# A nanobody against an Smr domain protein, side chain by side chain

Our target was an Smr domain-containing protein from Chloroflexota, and the sequence used may be just one domain of it. The site took in parts of its helices, a short stretch of strand and the neighbouring loops.

Here is the target: MPYQRPDQSNLYKLMSLSTEINLRHLSVRLGKEKLESYIDRAAAAGIVIIKIIHGRSGGDMRRATHELLERHPLVTDFEHPAAPSEGGPGVTIAKLVHIQN

And here is the starting nanobody: EVQLVESGGGVVQPGGSLRLSCAASGFTLSDYIMHWYRQAAGIERELIASIFPNGKTRYVKSVKGRFTISRDNSENTMYLQMNSLRAEDTGLYYCAKLEGLAYDVSRGRWKVAIYWGQGTLVTVSS

Backbone model:
């Protein structure tokens, strides 16, 4: 698939995108869908570090998050737990590729 | 014209080794993020290894320690060394060039844009 430049209206939608995503209180299935869509949008917006709030209880959302990050082509690295000031065990920090246009 | 040509697939016994090659033309391989994917029958392609322009590599858990991605910039070629092969490693192996992101107008969302090679078949059987 050839690369296409984003048009101005689509780029505008990306300019307000948050650098963190909250997956708490979602089913694992919905959390994975939300995270996958978010990562693509964050990379398109030029965001290179994201915070993923998955919570501490049960570990199912954390494990699903890590499996997704491990297999995602735009993720270069991730770190868990986050620093205490960033949310500790309930948060994973991921680095995304910097994509040149 | 961009091309990716995989080779080196074949039939091997469990515990054996294979080295896959991905010869690139039409672009400088080391300027782009390159991936290896594999696809077992009836399953979506899954990323298994990556090499970044700065030389950093990344592996999924199921292959880490057994597979090694590398490149030879003078030959514009990427490799996947596969050791300690298992039956579950059987599948079609693709090299992939990360093109970037493209907006999918029909679906109203951003999508990862990847250029794929043709694939090379790896069969691990006794």
């Amino acid at each position: 698939m050839p690369y296409q430049r984003p048009d101005q209206s689509n780029l505008y939608k990306l300019m307000s995108l948050s650098t963190e995503i909250n997956l708490r209180h979602l089913s694992v299935r919905l959390g994975k869908e939300k995270l996958e869509s978010y990562i693509d949008r964050a990379a398109a917006a030029g965001i290179v570090i994201i915070k993923i709030i998955h919570g501490r209880s049960g570990g199912d959302m954390r494990r699903a998050t890590h499996e997704l990050l491990e297999r995602h082509p735009l993720v270069t690295d991730f770190e868990h737990p986050a620093a205490p000031s960033e949310g500790g065990p309930g948060v994973t920090i991921a680095k995304l590729v910097h994509i040149q246009n | 014209e961009v091309q990716l040509v995989e080779s080196g697939g074949g039939v091997v016994q469990p515990g054996g080794s294979l080295r896959l090659s991905c010869a690139a033309s039409g672009f400088t391989l080391s300027d782009y993020i390159m991936h290896w994917y594999r696809q077992a029958a009836g399953i979506e392609r899954e990323l298994i290894a990556s090499i970044f322009p700065n030389g950093k590599t990344r592996y999924v858990k199921s292959v880490k320690g057994r597979f090694t991605i590398s490149r030879d910039n003078s030959e514009n070629t990427m490799y996947l060394q596969m050791n300690s092969l298992r039956a579950e490693d059987t599948g079609l192996y693709y090299c992939a060039k990360l093109e970037g992101l493209a907006y999918d107008v029909s679906r109203g969302r951003w999508k990862v844009a990847i250029y794929w090679g043709q694939g090379t078949l790896v069969t691990v059987s006794s």

Every structure and every effect on binding I describe was computed, not measured. Residues are numbered sequentially along each chain, without an antibody numbering scheme. Each mutant was built on, and compared with, the best design up to that point, which I'll call the parent sequence.

## CDR3 and CDR2 across the site

Let's begin with A102->S in the nanobody's CDR3, where the alanine only grazed target Q4. This mutant was predicted to bind far more loosely, and it was set aside. It had no reliable placement on the target. A hydroxyl can be costly to bury without a partner, but so faint a contact didn't explain so large a loss.

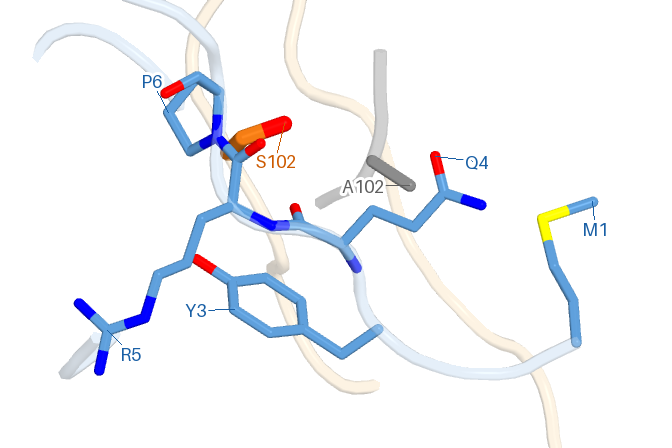
A102->S laid onto the parent's pose near target Y3, Q4 and R5, with the old side chain gray, the new one orange and target residues blue. In every panel, a dashed line is a polar contact in that particular model; some don't hold up in repeat predictions, and the text doesn't count them.

The next mutant combined R58->S in CDR2 with L101->D in CDR3. The arginine had hydrogen-bonded to the backbone of target H72 and V75, while the leucine lay against target D40, A43, A44 and L74. Checked in silico, the pair looked like a major downgrade, with no dependable bound structure. Serine was probably too short to reach that backbone, and aspartate brought charge to a largely nonpolar patch beside another aspartate. Either could have been responsible.

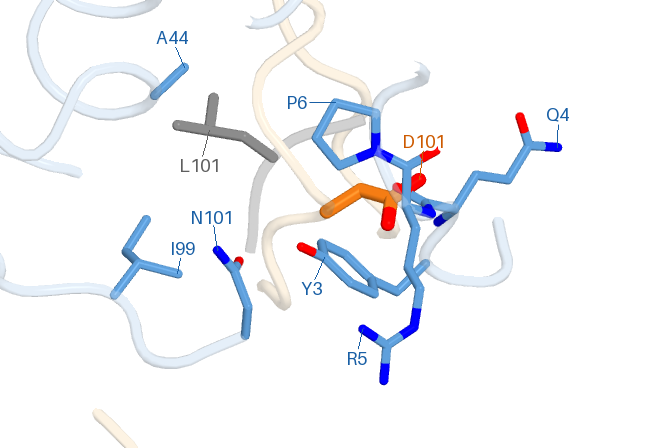
L101->D laid onto the parent's pose, with target P6, A44 and I99 among the residues drawn.

Then came V112->N, replacing a CDR3 valine that rested on target P73 and L74. In the parent sequence, this seemed strongly unfavorable to predicted binding, and no convincing complex emerged. Asparagine is close to valine in size, so polarity was the likely trouble: proline and leucine side chains offer an amide no hydrogen bonds.

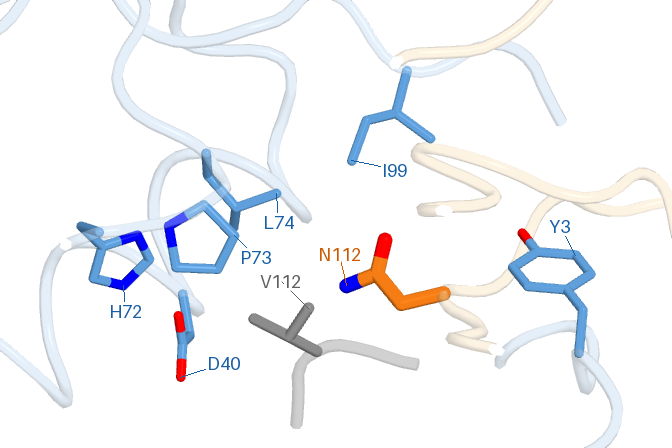
V112->N superimposed on the parent's pose beside target P73 and L74.

E99->I changed a CDR3 glutamate that had no consistent contact with the target. Following this substitution, predicted binding was essentially unaltered. The isoleucine did lean against target Y3, but a contact so near the end of the chain may have been worth little. The parent sequence kept its glutamate.

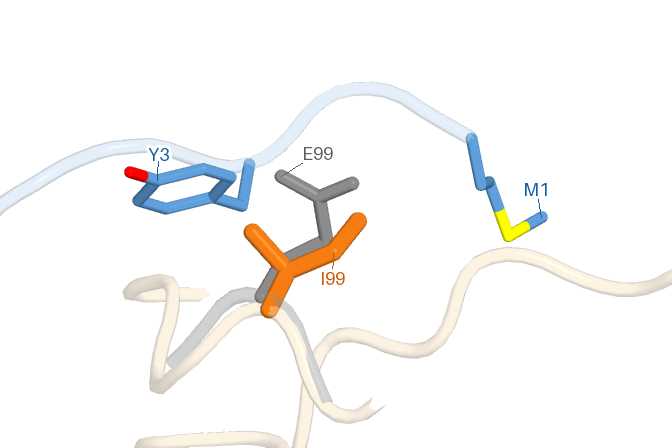
E99->I with target M1 and Y3.

F52->Y and G100->A arrived together. The CDR2 phenylalanine had sat against target T76, and the CDR3 glycine had just brushed target I99. Per the model, binding moved sharply downward, and the nanobody's position became uncertain. The added hydroxyl may have fitted poorly, or the loop may have needed glycine's backbone freedom; this mutant couldn't separate the two.

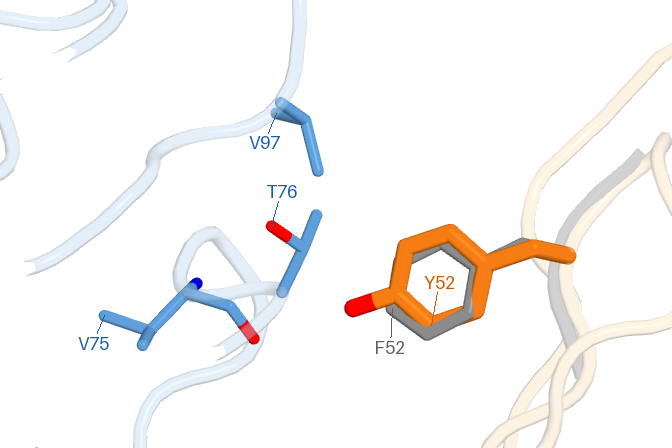
F52->Y laid onto the parent's pose near target V75, T76 and V97.

Now consider W110->L. This CDR3 tryptophan spread across target P6, L14, D40, R41 and A44. With leucine there, the nanobody was expected to bind much more loosely, and it found no trustworthy position. Leucine is hydrophobic too, which suggested that this mostly helical surface needed the breadth of the indole ring.

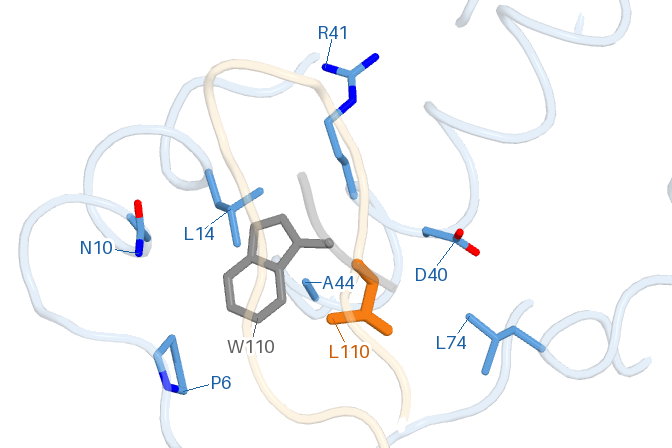
W110->L laid onto the parent's pose among target P6, L14, D40, R41 and A44.

Still on the starting sequence, R58->K exchanged the CDR2 arginine that bonded to the backbone of target H72 and V75. In silico, it looked like an upgrade, and K58 entered the parent sequence. The lysine kept those hydrogen bonds and also reached the backbone of target E70. Carbonyl oxygens are often left exposed where a helix ends, and a compact ammonium group may have fitted among them better than arginine's flat guanidinium.

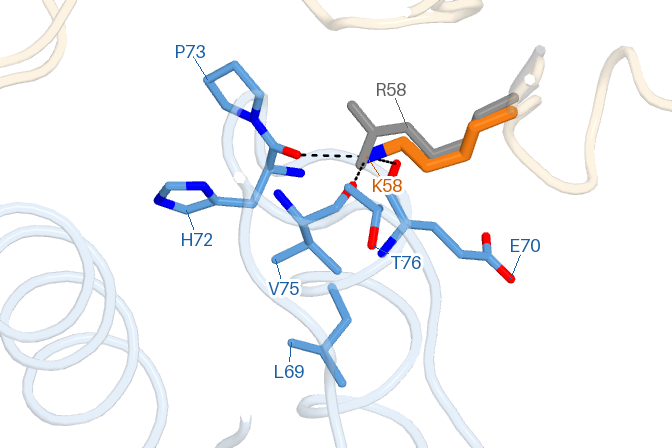
R58->K with target E70, H72 and V75.

## CDR3, from the target's N-terminal loop to its helices

A102->V and A113->P altered two CDR3 alanines, both of which lay against target Y3 in the new parent. Together they seemed highly unfavorable to modelled binding, leaving no arrangement secure enough to read contacts from. Valine might have crowded the tyrosine, or proline might have bent the loop. With the earlier serine, this hinted at little room at position 102, though valine was never tried alone.

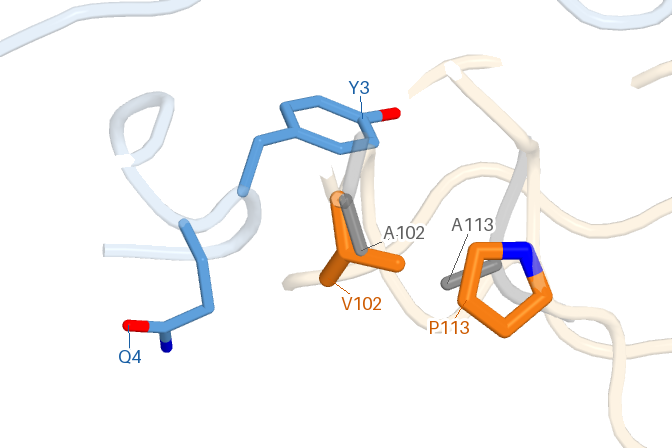
A102->V and A113->P with target Y3 and Q4.

Just along the loop, I114->L replaced an isoleucine that made only glancing contact with target P73. Following this substitution, computed binding was enhanced, and L114 was carried forward with K58. The leucine itself had no lasting contact with the target, but nanobody H35 gained a hydrogen bond to the backbone of target P73. The benefit was plausibly indirect, with the different branching letting nearby residues settle.

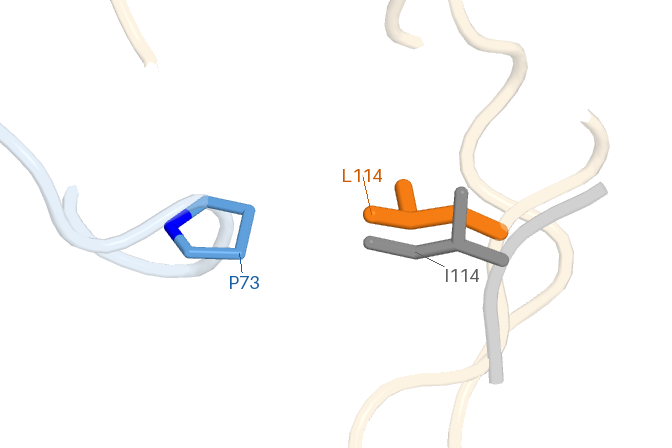
I114->L with target P73.

W110->R returned to the CDR3 tryptophan, which now covered target D40, R41 and A44. According to the model, binding fell steeply relative to the parent, with no well-defined complex. You might imagine arginine pairing with target D40, but target R41 was right next door, and, as with leucine, the broad ring was gone.

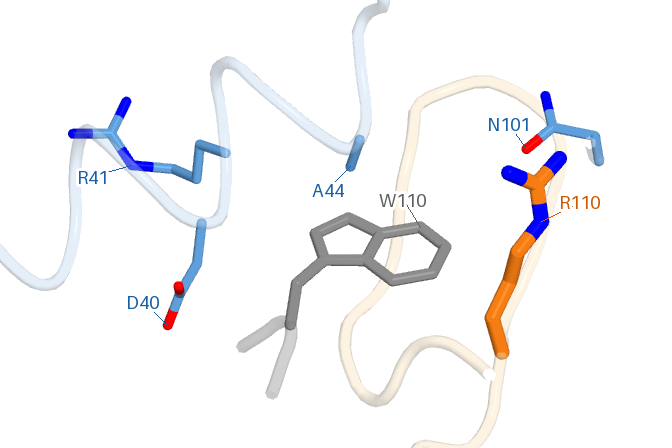
W110->R laid onto the parent's pose by target D40, R41 and A44.

L101->W enlarged the CDR3 leucine that nestled against target D40, A43, A44, L74 and I99. This nanobody was predicted to bind more loosely, so the leucine stayed. The tryptophan lost target D40, kept the others and picked up target Y3. Meanwhile nanobody Y32 met target P2 and Y3, and the backbone of nanobody I33 hydrogen-bonded to target Y3. The bulkier ring may have forced a less comfortable fit, despite those new contacts.

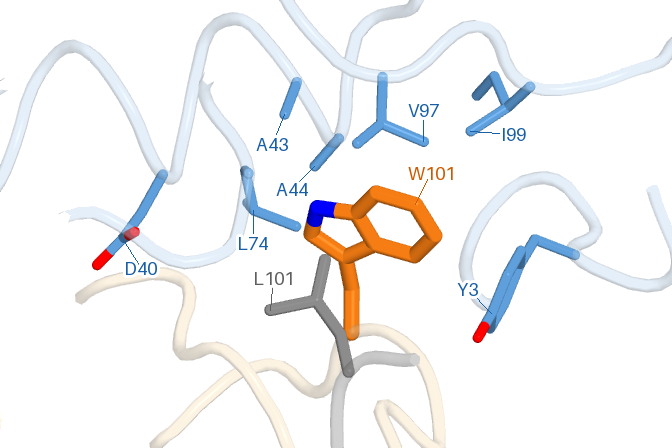
L101->W among target Y3, D40, A43, A44, L74 and I99.

## The target's loop around P73

K58->Y put an aromatic ring in place of the CDR2 lysine that bonded to the backbone of target E70, H72 and V75. Checked computationally, it looked like a severe downgrade, and the binding geometry was left unresolved. A rigid, neutral tyrosine presumably couldn't engage a cluster of carbonyls as a flexible, charged side chain could.

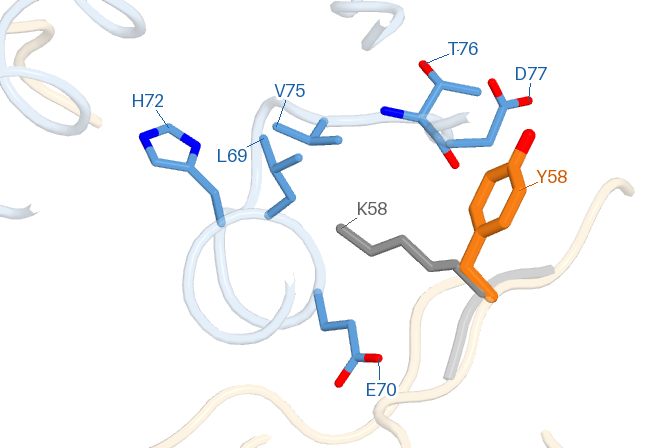
K58->Y laid onto the parent's pose near target E70, H72 and V75.

L98->G came paired with R109->N, both in CDR3. The leucine had pressed against target L74, while the arginine scarcely reached target S37. Placed in the parent sequence, the pair appeared very unfavorable to predicted binding and gave no credible complex. Glycine would remove a hydrophobic contact and loosen the loop, a plausible cause, but I can't exclude a part for the asparagine.

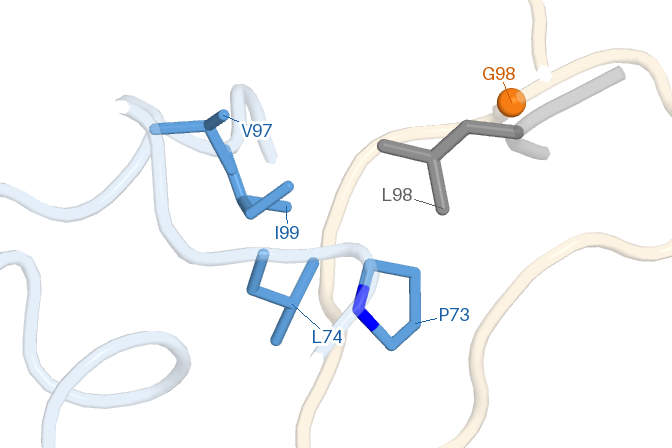
L98->G superimposed on the parent's pose with target P73, L74, V97 and I99.

K58->H offered a smaller ring where the CDR2 lysine met the backbone of target E70, H72 and V75. Following this substitution, modelled binding was greatly reduced, and no new contacts could be trusted. Histidine is shorter than lysine and mostly uncharged at neutral pH. Everything tried at this position was consistent with a need for both reach and positive charge.

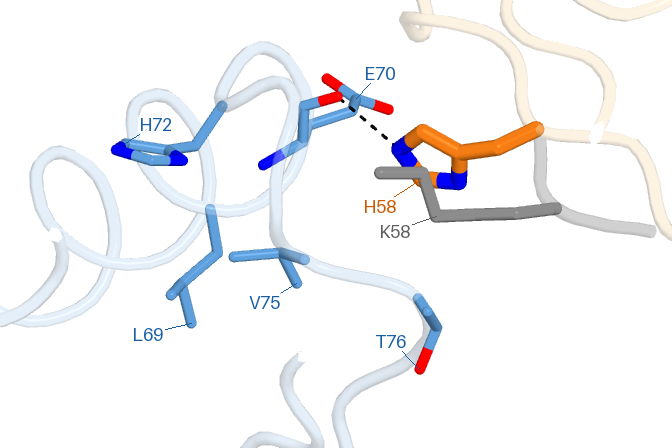
K58->H with target E70, H72 and V75.

## The target's strand and the surrounding surfaces

K56->R changed the CDR2 lysine that lay against target D77 and formed a salt bridge with it. Per the model, binding moved neither up nor down to speak of, and the parent kept K56. The arginine preserved both interactions and added a hydrogen bond to the backbone of target T76. Perhaps that bond merely replaced one to water.

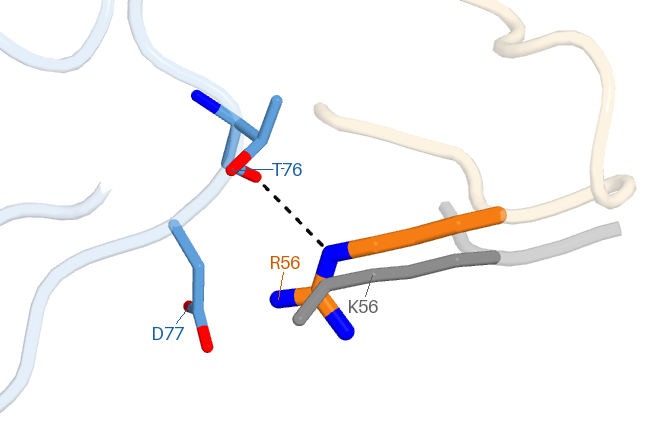
K56->R with target T76 and D77.

Over on the helical surface, W110->E put an acid where the CDR3 tryptophan met target D40, R41 and A44. The prediction for this mutant was far looser binding, without a settled orientation. Target D40 may have repelled the glutamate, but the simplest reading of leucine, arginine and glutamate together was that none could replace the large aromatic face.

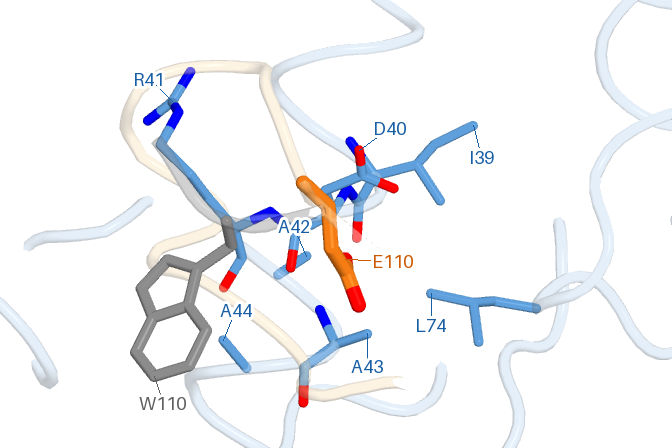
W110->E laid onto the parent's pose beside target D40, R41 and A44.

K56->Y in CDR2 was combined with R109->S in CDR3. The lysine had supplied the salt bridge to target D77, and the arginine had only skimmed target S37. In silico, this looked like a large downgrade, and the nanobody couldn't be placed with any assurance. Losing the salt bridge was one likely cost. However, both mutants that removed nanobody R109 fared badly, so it may have mattered more than its contact suggested.

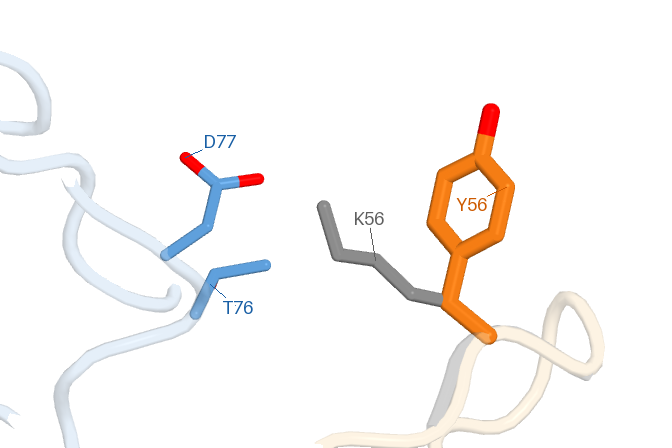
K56->Y laid onto the parent's pose near target T76 and D77.

In CDR1, D31->N came with I33->V. The aspartate had no regular partner on the target, and the isoleucine touched target V97. In the parent sequence, the pair seemed favorable to predicted binding, and both were kept. N31 still had no steady partner, and V33 still met target V97. Elsewhere, nanobody K58 gained a hydrogen bond to the backbone of target L69, and nanobody L98 reached target V97. A smaller side chain or the loss of a charge may have allowed closer seating, but neither substitution was tested alone.

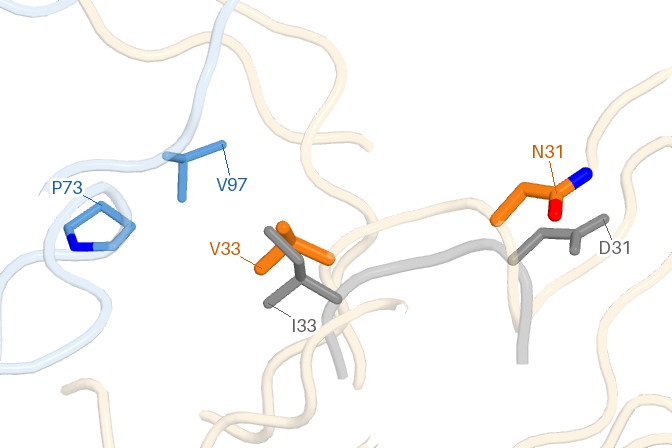
I33->V and D31->N with target P73 and V97.

## The interface as a whole

The best design overall carried D31->N, I33->V, R58->K and I114->L. It was predicted to bind far better than the starting nanobody, and its interface was modelled with confidence.

Here is its sequence: EVQLVESGGGVVQPGGSLRLSCAASGFTLSNYVMHWYRQAAGIERELIASIFPNGKTKYVKSVKGRFTISRDNSENTMYLQMNSLRAEDTGLYYCAKLEGLAYDVSRGRWKVALYWGQGTLVTVSS

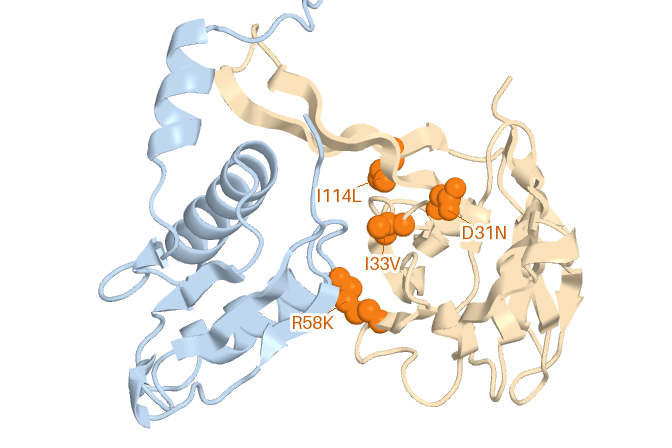
The whole final complex, with the target pale blue, the nanobody pale orange and side chains that differ from the start as orange spheres.

So what did this target want from a binder? On its helical surface, the predictions favored a broad aromatic at nanobody position 110, with tryptophan covering target L14, D40, R41 and A44. Beside it they favored a medium-sized hydrophobe at 101, leucine over tryptophan, and nanobody Y103 hydrogen-bonded to target N10. Around target P73, L74 and V97, the preferred design presented nonpolar side chains, V33, F52, L98 and V112, with nanobody H35 bonding to the backbone of target P73. Framework residues L47, V60 and K61 added contacts around target E70 and R71.

In CDR2, the predictions favored long, positively charged side chains: lysine above all at 58, for the target backbone between L69 and V75, and either lysine or arginine at 56, opposite target D77. At the margins they preferred leucine at nanobody 114, and N31 together with V33.

They argued against replacing nanobody W110, putting a ring at 58, making 112 polar, or swapping A102 even for serine. The paired substitutions also advised caution at nanobody F52, L98, G100, R109 and A113. The predicted gains came from conservative substitutions that preserved the hydrophobic contacts and were accompanied by new hydrogen bonds to the target's backbone.